Fitting a minibinder to a helix-turn-helix protein

How do you grip a helix that offers alanines and greasy side chains along one stretch, then lysines and arginines along the next? Nonpolar surface needs a close fit, while charged groups need water or a polar partner. That is the problem posed by this site on a helix-turn-helix domain-containing protein from Megasphaera.

The target sequence: MKIGDRMKKLREEKGLMQQDVCNALDIEQSTLANYENNRRVPKTDILIEIANYYGVSLDYLVGRTDDRFDSSKRRPKDLNKFLQQSEIIFDGDTYNLTDEDRDLVMKSLEVAFSAAKRANKRKKGDTPTK

The starting minibinder, 78 residues long: SSIEEKLLLRIMKKNGKVARKYMKAGSFDEDELESEVRKVVREVAKEFDIDLTDEEFDEISRAFLTLLIVLLKIYFSR

The predicted pose of the binder on its target:
């Protein structure tokens, strides 16, 4: 998928009109239309703003991956299944968490995922950077 | 799914058994729960032949302890 295709898909998934995105990003509607129709490629600074606005990684937006999120900083999809396996089950989803508890749990799991990724990279013989 | 994803899912599955133990007991002690969570993390890291630094071990253990406390509080509030 090209950059514009991903932008349009993300906007439509959130139920947004082009004007909503233009207002949020402070750009003209014709400029957004040209991006979404692949008539122009956004410059890097605008790509970063678009990625941040939609909550996706820059790598996803530019087509380097089909994974919308940095694997070290995103919620793994299978974590909702864990809550089912711990026998707090509400139709297959995490239920009845306050927004605060949900944010805390998800941020903590992102940290754990990053830790596991670093440890696995060392096992494969890669030298850790930073 | 990646190896790191599988490791975390295995930890989650084992910690589900820990959670069920306390749900049957009707209460839990956070220090005891932490000890059991840390034991699970060590066991699964060994199963995957993955060496965790102390920081990585603490990060993973704290995440699953947080998750289990939230789960148990929801369960007991019902």
């Amino acid at each position: 998928m090209k950059i514009g295709d991903r932008m349009k898909k993300l906007r439509e998934e959130k139920g947004l009109m082009q004007q909503d995105v233009c207002n949020a990003l402070d750009i003209e509607q014709s400029t957004l239309a040209n991006y979404e129709n692949n008539r122009r490629v956004p410059k890097t600074d605008i790509l970063i703003e678009i990625a941040n606005y939609y909550g996706v990684s820059l790598d996803y937006l530019v087509g380097r991956t089909d994974d919308r999120f940095d694997s070290s900083k995103r919620r793994p999809k299978d974590l909702n299944k864990f809550l089912q396996q711990s026998e707090i089950i509400f139709d297959g989803d995490t239920y009845n968490l306050t927004d605060e508890d949900r944010d805390l749990v998800m941020k903590s799991l992102e940290v754990a995922f990053s830790a596991a990724k670093r440890a696995n990279k060392r096992k494969k013989g890669d030298t850790p950077t930073k | 799914s990646s190896i790191e994803e599988k490791l975390l899912l295995r930890i989650m599955k084992k910690n589900g058994k820990v959670a069920r133990k306390y749900m049957k007991a009707g209460s839990f002690d956070e220090d005891e729960l932490e000890s059991e969570v840390r034991k699970v993390v060590r066991e699964v890291a060994k199963e995957f032949d993955i060496d965790l630094t102390d920081e990585e071990f603490d990060e993973i253990s704290r995440a699953f302890l947080t998750l289990l406390i939230v789960l148990l509080k929801i369960y007991f509030s019902r």

The binder's first and third helices lie against the target's Asp101 to Lys123 stretch and nearby residues. Each step applies a few swaps to the incumbent, the best design so far. All structures and binding changes here are computed predictions, not laboratory measurements.

The first step, F64L/Y75F, is a predicted loss. Binder Phe64 rests against target Leu109, whereas the smaller leucine finds no lasting partner. The new Phe75 only grazes target Tyr95. The missing ring at position 64 is the likelier cause, though the swaps come together.

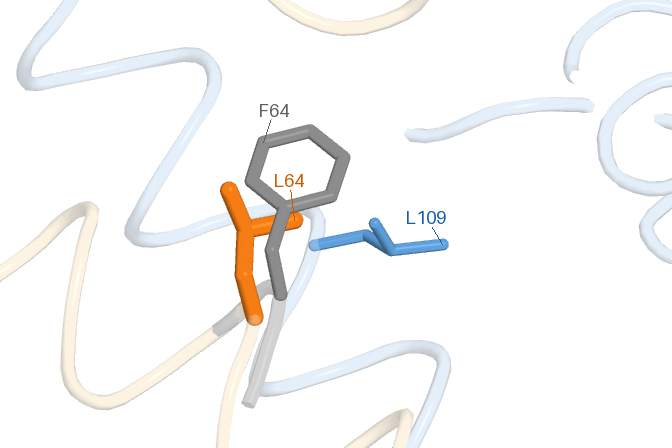
F64L beside target Leu109, with the old side chain gray, the new one orange and the target blue. Only one of the repeated predictions is pictured each time, with dashes for its possible hydrogen bonds; some don't hold up in repeat predictions, and the text doesn't count them.

D51E/E59D/L67Y is predicted to be neutral, so the starting design stays. Binder position 51 keeps its backbone hydrogen bond to target Arg122. The shorter Asp59 still touches target Val111 but loses the salt bridge to Arg118. Binder Tyr67 keeps target Val105 and exchanges Leu83 for a hydrogen bond with Ser86. These changes may cancel, or each may matter little.

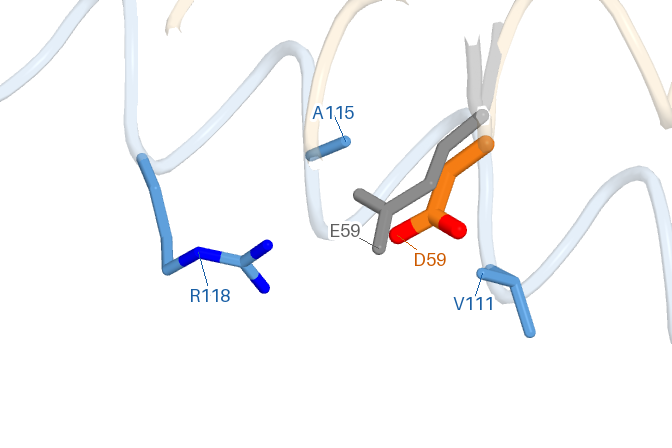
E59D with target Val111, Ala115 and Arg118.

E4D/E5R/L52Y is predicted to weaken binding. Binder Glu4 lies across target Phe113, Ala116 and Lys117; aspartate keeps only Lys117, adding a hydrogen bond to Asn120. Binder Arg5 largely gives up target Phe113 too, and Ile60 leaves target Ala116. The new Tyr52 reaches target Ala119, but that apparently cannot make up for uncovering the nonpolar patch.

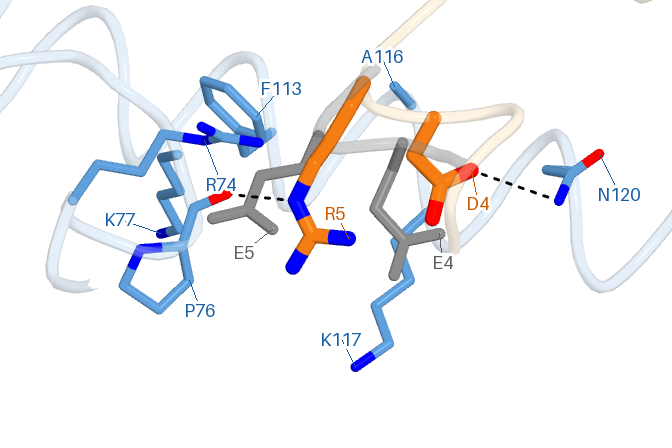
E4D and E5R among target residues including Phe113, Ala116, Lys117 and Asn120.

L9I/E59D leaves predicted binding about the same. Neither leucine nor isoleucine at binder position 9 holds a target contact, and Asp59 again keeps target Val111 while losing Arg118. That salt bridge therefore looks dispensable.

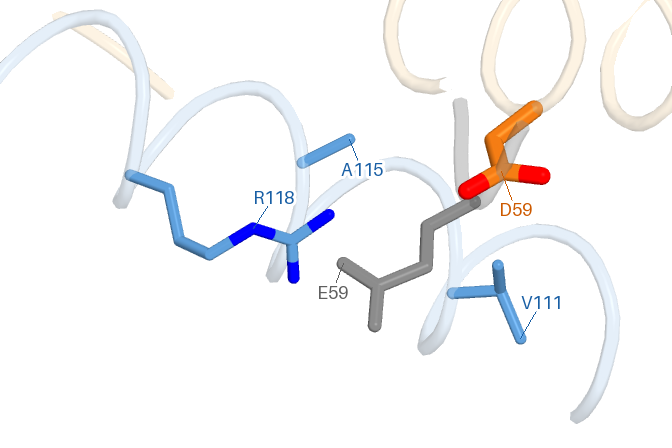
E59D shown against target Val111, Ala115 and Arg118.

L9K/V70E/I74L gives a poorer predicted binder. Binder Val70 nestles among target Leu97, Asp101 and Val105. Glutamate there loses Leu97 and brings a negative charge close to Asp101, while binder Leu74 shifts from target Leu97 to Asn96. Repulsion and lost packing probably outweigh the additions: binder Lys9 meets target Phe82 and Gln85, and binder Glu5 pairs with target Arg74.

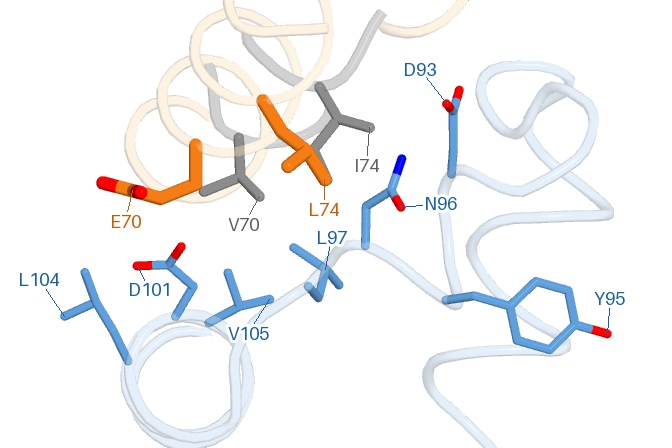
V70E and I74L near target Asn96, Leu97, Asp101 and Val105.

L9M/K13M/F48W makes little predicted difference. Binder Met9 reaches target Arg75, position 13 loses a faint touch on target Gln85, and Trp48 preserves the backbone hydrogen bond to target Lys123. The pose shifts, so the binder's first helix gains contact with target Phe90 and Asp91 while its third sheds contacts with Leu83, Ile88 and Ala116. It looks like an even trade.

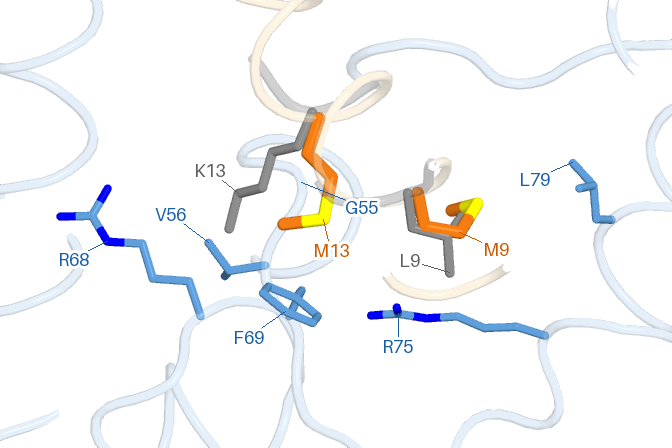
L9M and K13M near target Arg75 and Leu79, with the old binder laid onto the new pose.

S2A/F48Y/I60F brings a large predicted loss. Binder position 2 hardly meets the target, and Tyr48 retains the backbone bond to target Lys123. Binder Phe60 faces the same target Ala112, Ala115 and Ala116 as isoleucine, yet Ile50 parts from target Ala119 and Leu67 from target Leu83. Alanines let helices approach closely, so a bulky ring may prop them apart, although the contacts alone do not explain so large a drop.

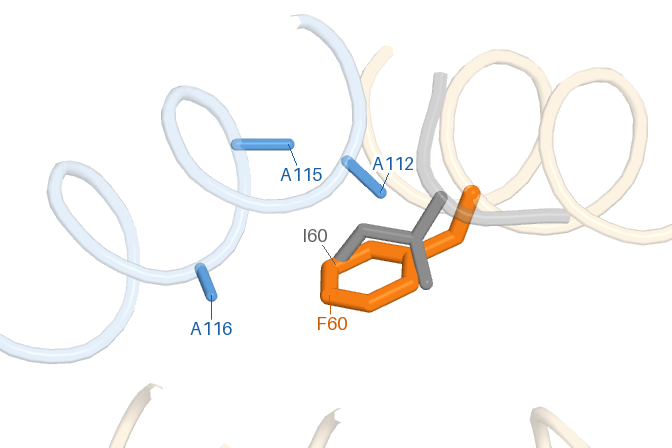
I60F facing target Ala112, Ala115 and Ala116.

With E56Y/E59W/L71Q, the design is far less likely to bind, by the model. The aromatics still touch the target helix but erase the glutamates' salt bridges to target Arg118 and Arg122. Binder Gln71 hydrogen bonds to the backbone of target Ile88 and leaves Leu83. The pose shifts, pulling binder Ile60 off target Ala112 and binder Phe64 off target Leu109. Added bulk and lost charge pairing may both contribute.

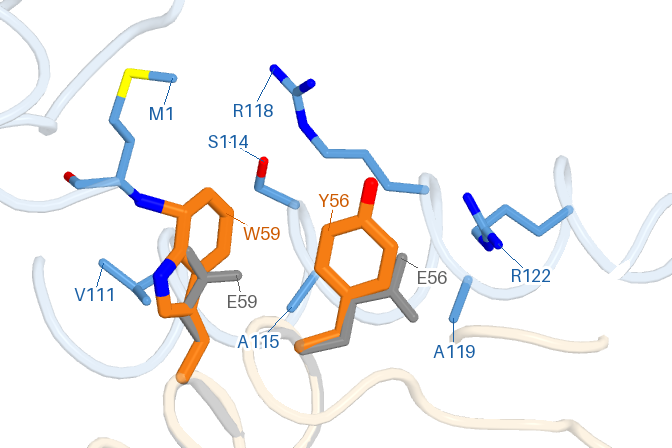
E59W and E56Y near target Val111, Ala115, Arg118 and Arg122, with the old binder laid onto the new pose.

I3R/I50M comes out roughly level in the prediction. Binder Arg3 keeps target Asn120 and adds Lys123, at the price of neighboring positive charges. Binder position 50 moves from target Ala119 to Asn120. Binder Phe48 loses its backbone bond to target Lys123 and Leu67 leaves target Leu83, suggesting that neither contact is essential.

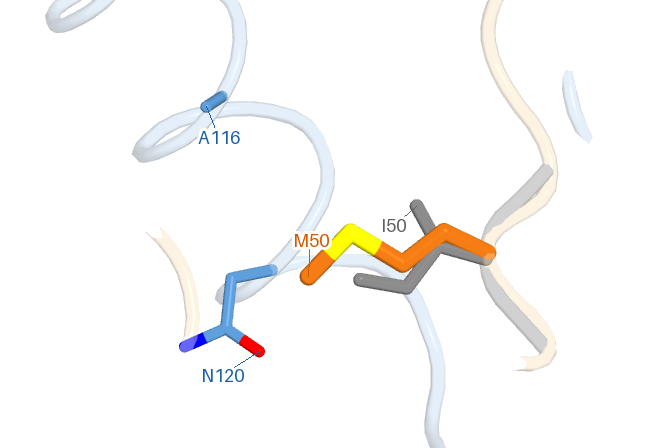
I50M with target Ala116 and Asn120, the old binder overlaid on the new pose.

T53D/Y75F is predicted to be neutral. In the binder's loop, Asp53 turns a glancing contact with target Arg122 into a salt bridge, perhaps worth little because water competes for both charges. Binder Phe75 brushes target Asp93 and Tyr95, and Leu67 again leaves target Leu83. Seeing Y75F tolerated here strengthens the case against F64L in the first step.

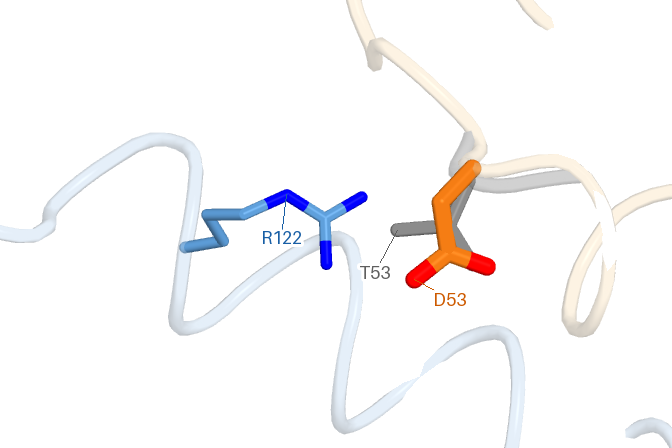
T53D beside target Arg122, the old binder overlaid on the new pose.

F48Y/E59F/A63D is predicted to be strongly deleterious. The model cannot place this variant reliably, so only the old contacts offer clues. Binder Ala63 sits against target Ser108, where aspartate would plausibly bury a charge in a tight space. The ring at binder position 59, beside target Val111 and Arg118, could also hurt, as could Tyr48.

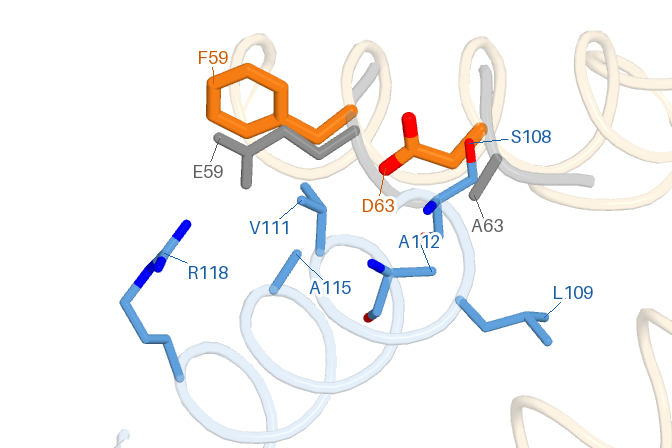
A63D and E59F with target residues including Ser108, Leu109, Val111 and Arg118.

L9F/L67I yields neither a predicted gain nor a loss. Binder Phe9 finds target Phe82, and Ile67 trades target Leu83 for Ser108 and Leu109 while keeping Val105. Binder Glu56 loses its salt bridge to target Arg118. Both swapped positions seem to accept a different hydrophobic shape.

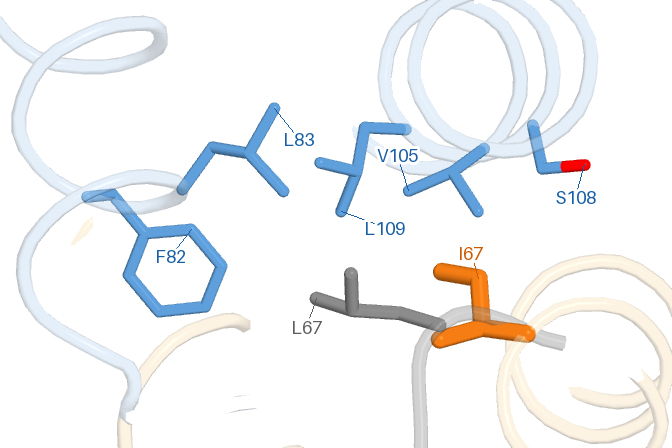
L67I among target Phe82, Leu83, Val105, Ser108 and Leu109.

I60R/Y75S/R78A is predicted to weaken binding sharply, and no dependable pose emerges. Binder Tyr75 and Arg78 have little target contact to lose, which points toward position 60. A long, charged arginine would find nothing to pair with on target Ala112, Ala115 and Ala116. Together with the phenylalanine variant, this suggests a need for a compact hydrophobe.

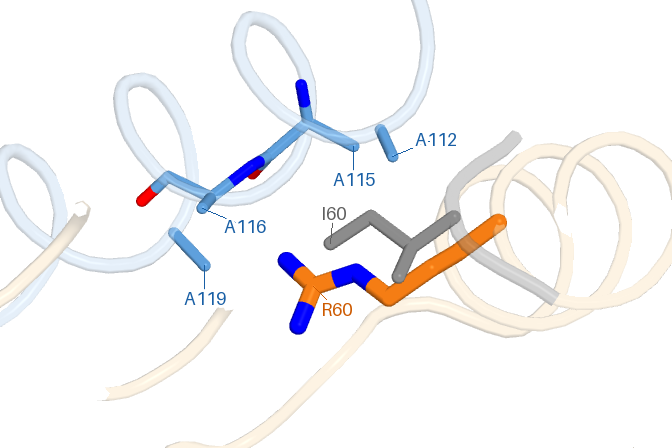
I60R with target Ala112, Ala115, Ala116 and Ala119.

M23K/I50F/E59Q is a predicted gain, and all three swaps enter the new incumbent. Where binder Met23 has no stable partner, lysine forms a salt bridge with target Asp93 and a hydrogen bond with Tyr95. Binder Phe50 extends the loop's packing from target Ala119 to Asn120 and Lys123. Binder Gln59 stays on target Val111 and holds Arg118 by a hydrogen bond instead of a salt bridge.

Elsewhere, binder Arg20, Ala63 and Leu68 pick up target Asp91, Leu109 and Phe90, respectively, while third-helix contacts with target Leu83, Ile88 and Ala116 lapse. Better anchoring at both ends of the site may explain the result, but no swap can claim it alone.

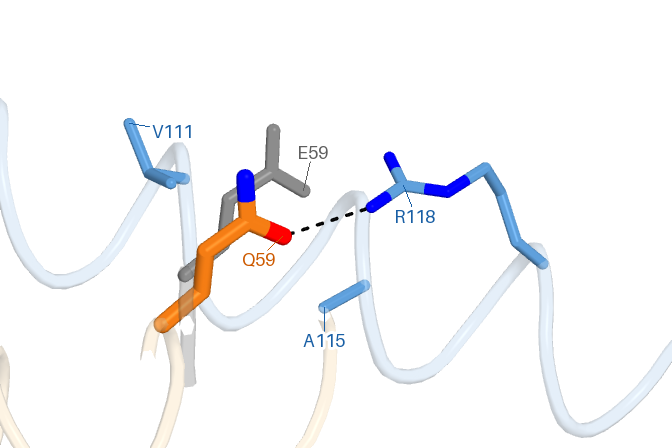
E59Q with target Val111, Ala115 and Arg118.

E4P/A19S, made on that incumbent, is predicted to strengthen binding, and both swaps carry forward. Binder Pro4 covers target Phe113, Ala116, Lys117 and Asn120, as the incumbent's glutamate does, but without its hydrogen bond to Asn120. Binder Ser19 only skims target Phe90 and Asp91, and Glu56 slips off target Ala119. The contacts do not explain the gain. Proline often suits a helix's first turn, so it may steady the binder while supplying nonpolar surface.

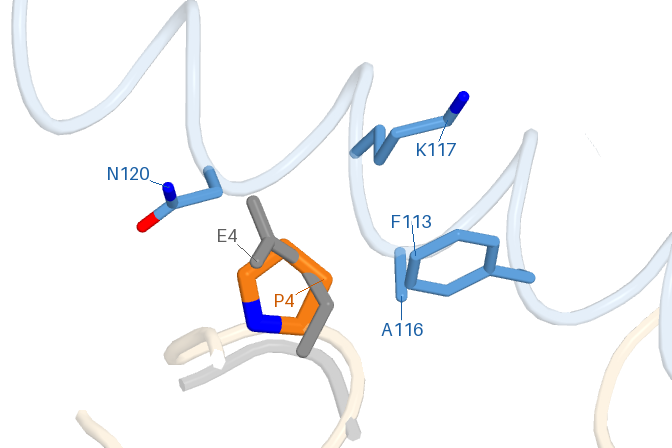
E4P against target Phe113, Ala116, Lys117 and Asn120.

E5Q/M12L/K13D makes a much poorer predicted binder, with no trustworthy pose. In the incumbent, binder Glu5 hydrogen bonds to the backbone of target Lys77, Asp78 and Leu79, despite Asp78's like charge. Binder Met12 fits among target Leu79, Phe82 and Phe90. Glutamine may hold that backbone less well, and branched leucine may fit worse than flexible methionine. Binder Lys13 has no lasting target contact, though reversing its charge could also matter.

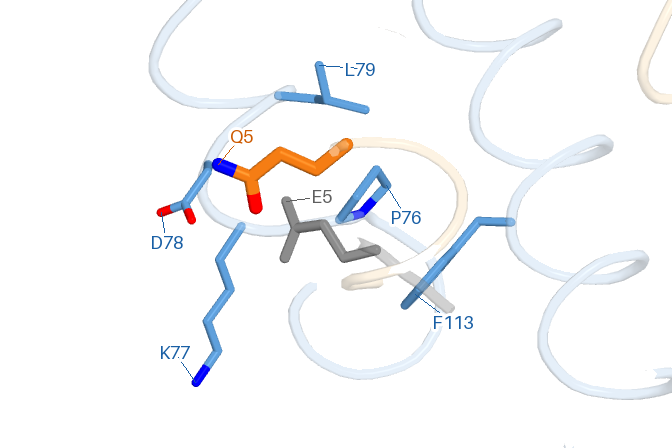
E5Q near target Pro76, Lys77, Asp78 and Leu79, with the variant laid onto the earlier design's pose.

I3F/L8Q is a large predicted loss, again without a reliable placement. The incumbent's Leu8 sits among target Leu79, Ala112 and Phe113, where a glutamine amide would probably shed water without finding hydrogen bond partners. A larger ring at binder position 3, next to target Asn120, may share the blame.

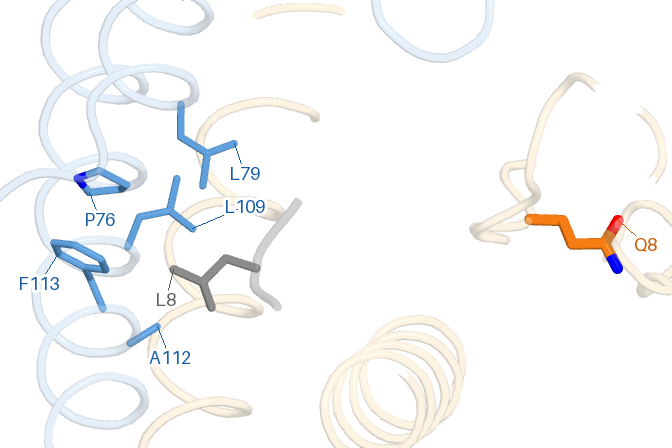
L8Q near target Leu79, Ala112 and Phe113, with the variant laid onto the earlier design's pose.

The best design overall carries E4P/A19S/M23K/I50F/E59Q. It is a far better predicted binder than the start, and its interface is modelled with confidence.

Its sequence: SSIPEKLLLRIMKKNGKVSRKYKKAGSFDEDELESEVRKVVREVAKEFDFDLTDEEFDQISRAFLTLLIVLLKIYFSR

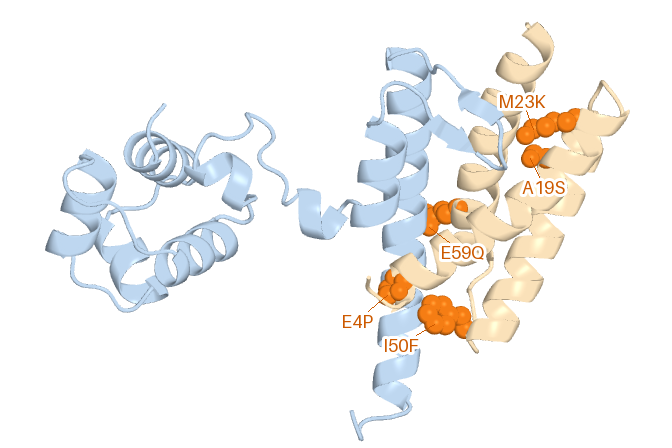
The whole final complex, target pale blue and binder pale orange, with side chains that differ from the start as orange spheres.

What does this target want? The predictions favor a closely fitted nonpolar core: binder Leu8 against target Leu79 and Phe113, Met12 against target Phe82 and Phe90, Phe64 on target Leu109, and Val70 and Ile74 on target Leu97. Where the helices approach closely, they favor compact side chains, with binder Ile60 over the target's alanines and Ala63 against target Ser108.

Around that core, they favor binder Pro4 over target Phe113, Phe50 by target Ala119, and well-matched polar groups: Glu5 at the backbone of target Lys77 to Leu79, Arg20 and Lys23 opposite target Asp91 and Asp93, and Glu56 opposite target Arg118 and Arg122. Binder position 59 seems not to need a charge, though aromatics there appear only in large predicted losses. Because the swaps come in groups, these assignments remain inferences, but the predictions argue against charged or polar groups in the core, extra bulk over the alanines, and an acid beside target Asp101.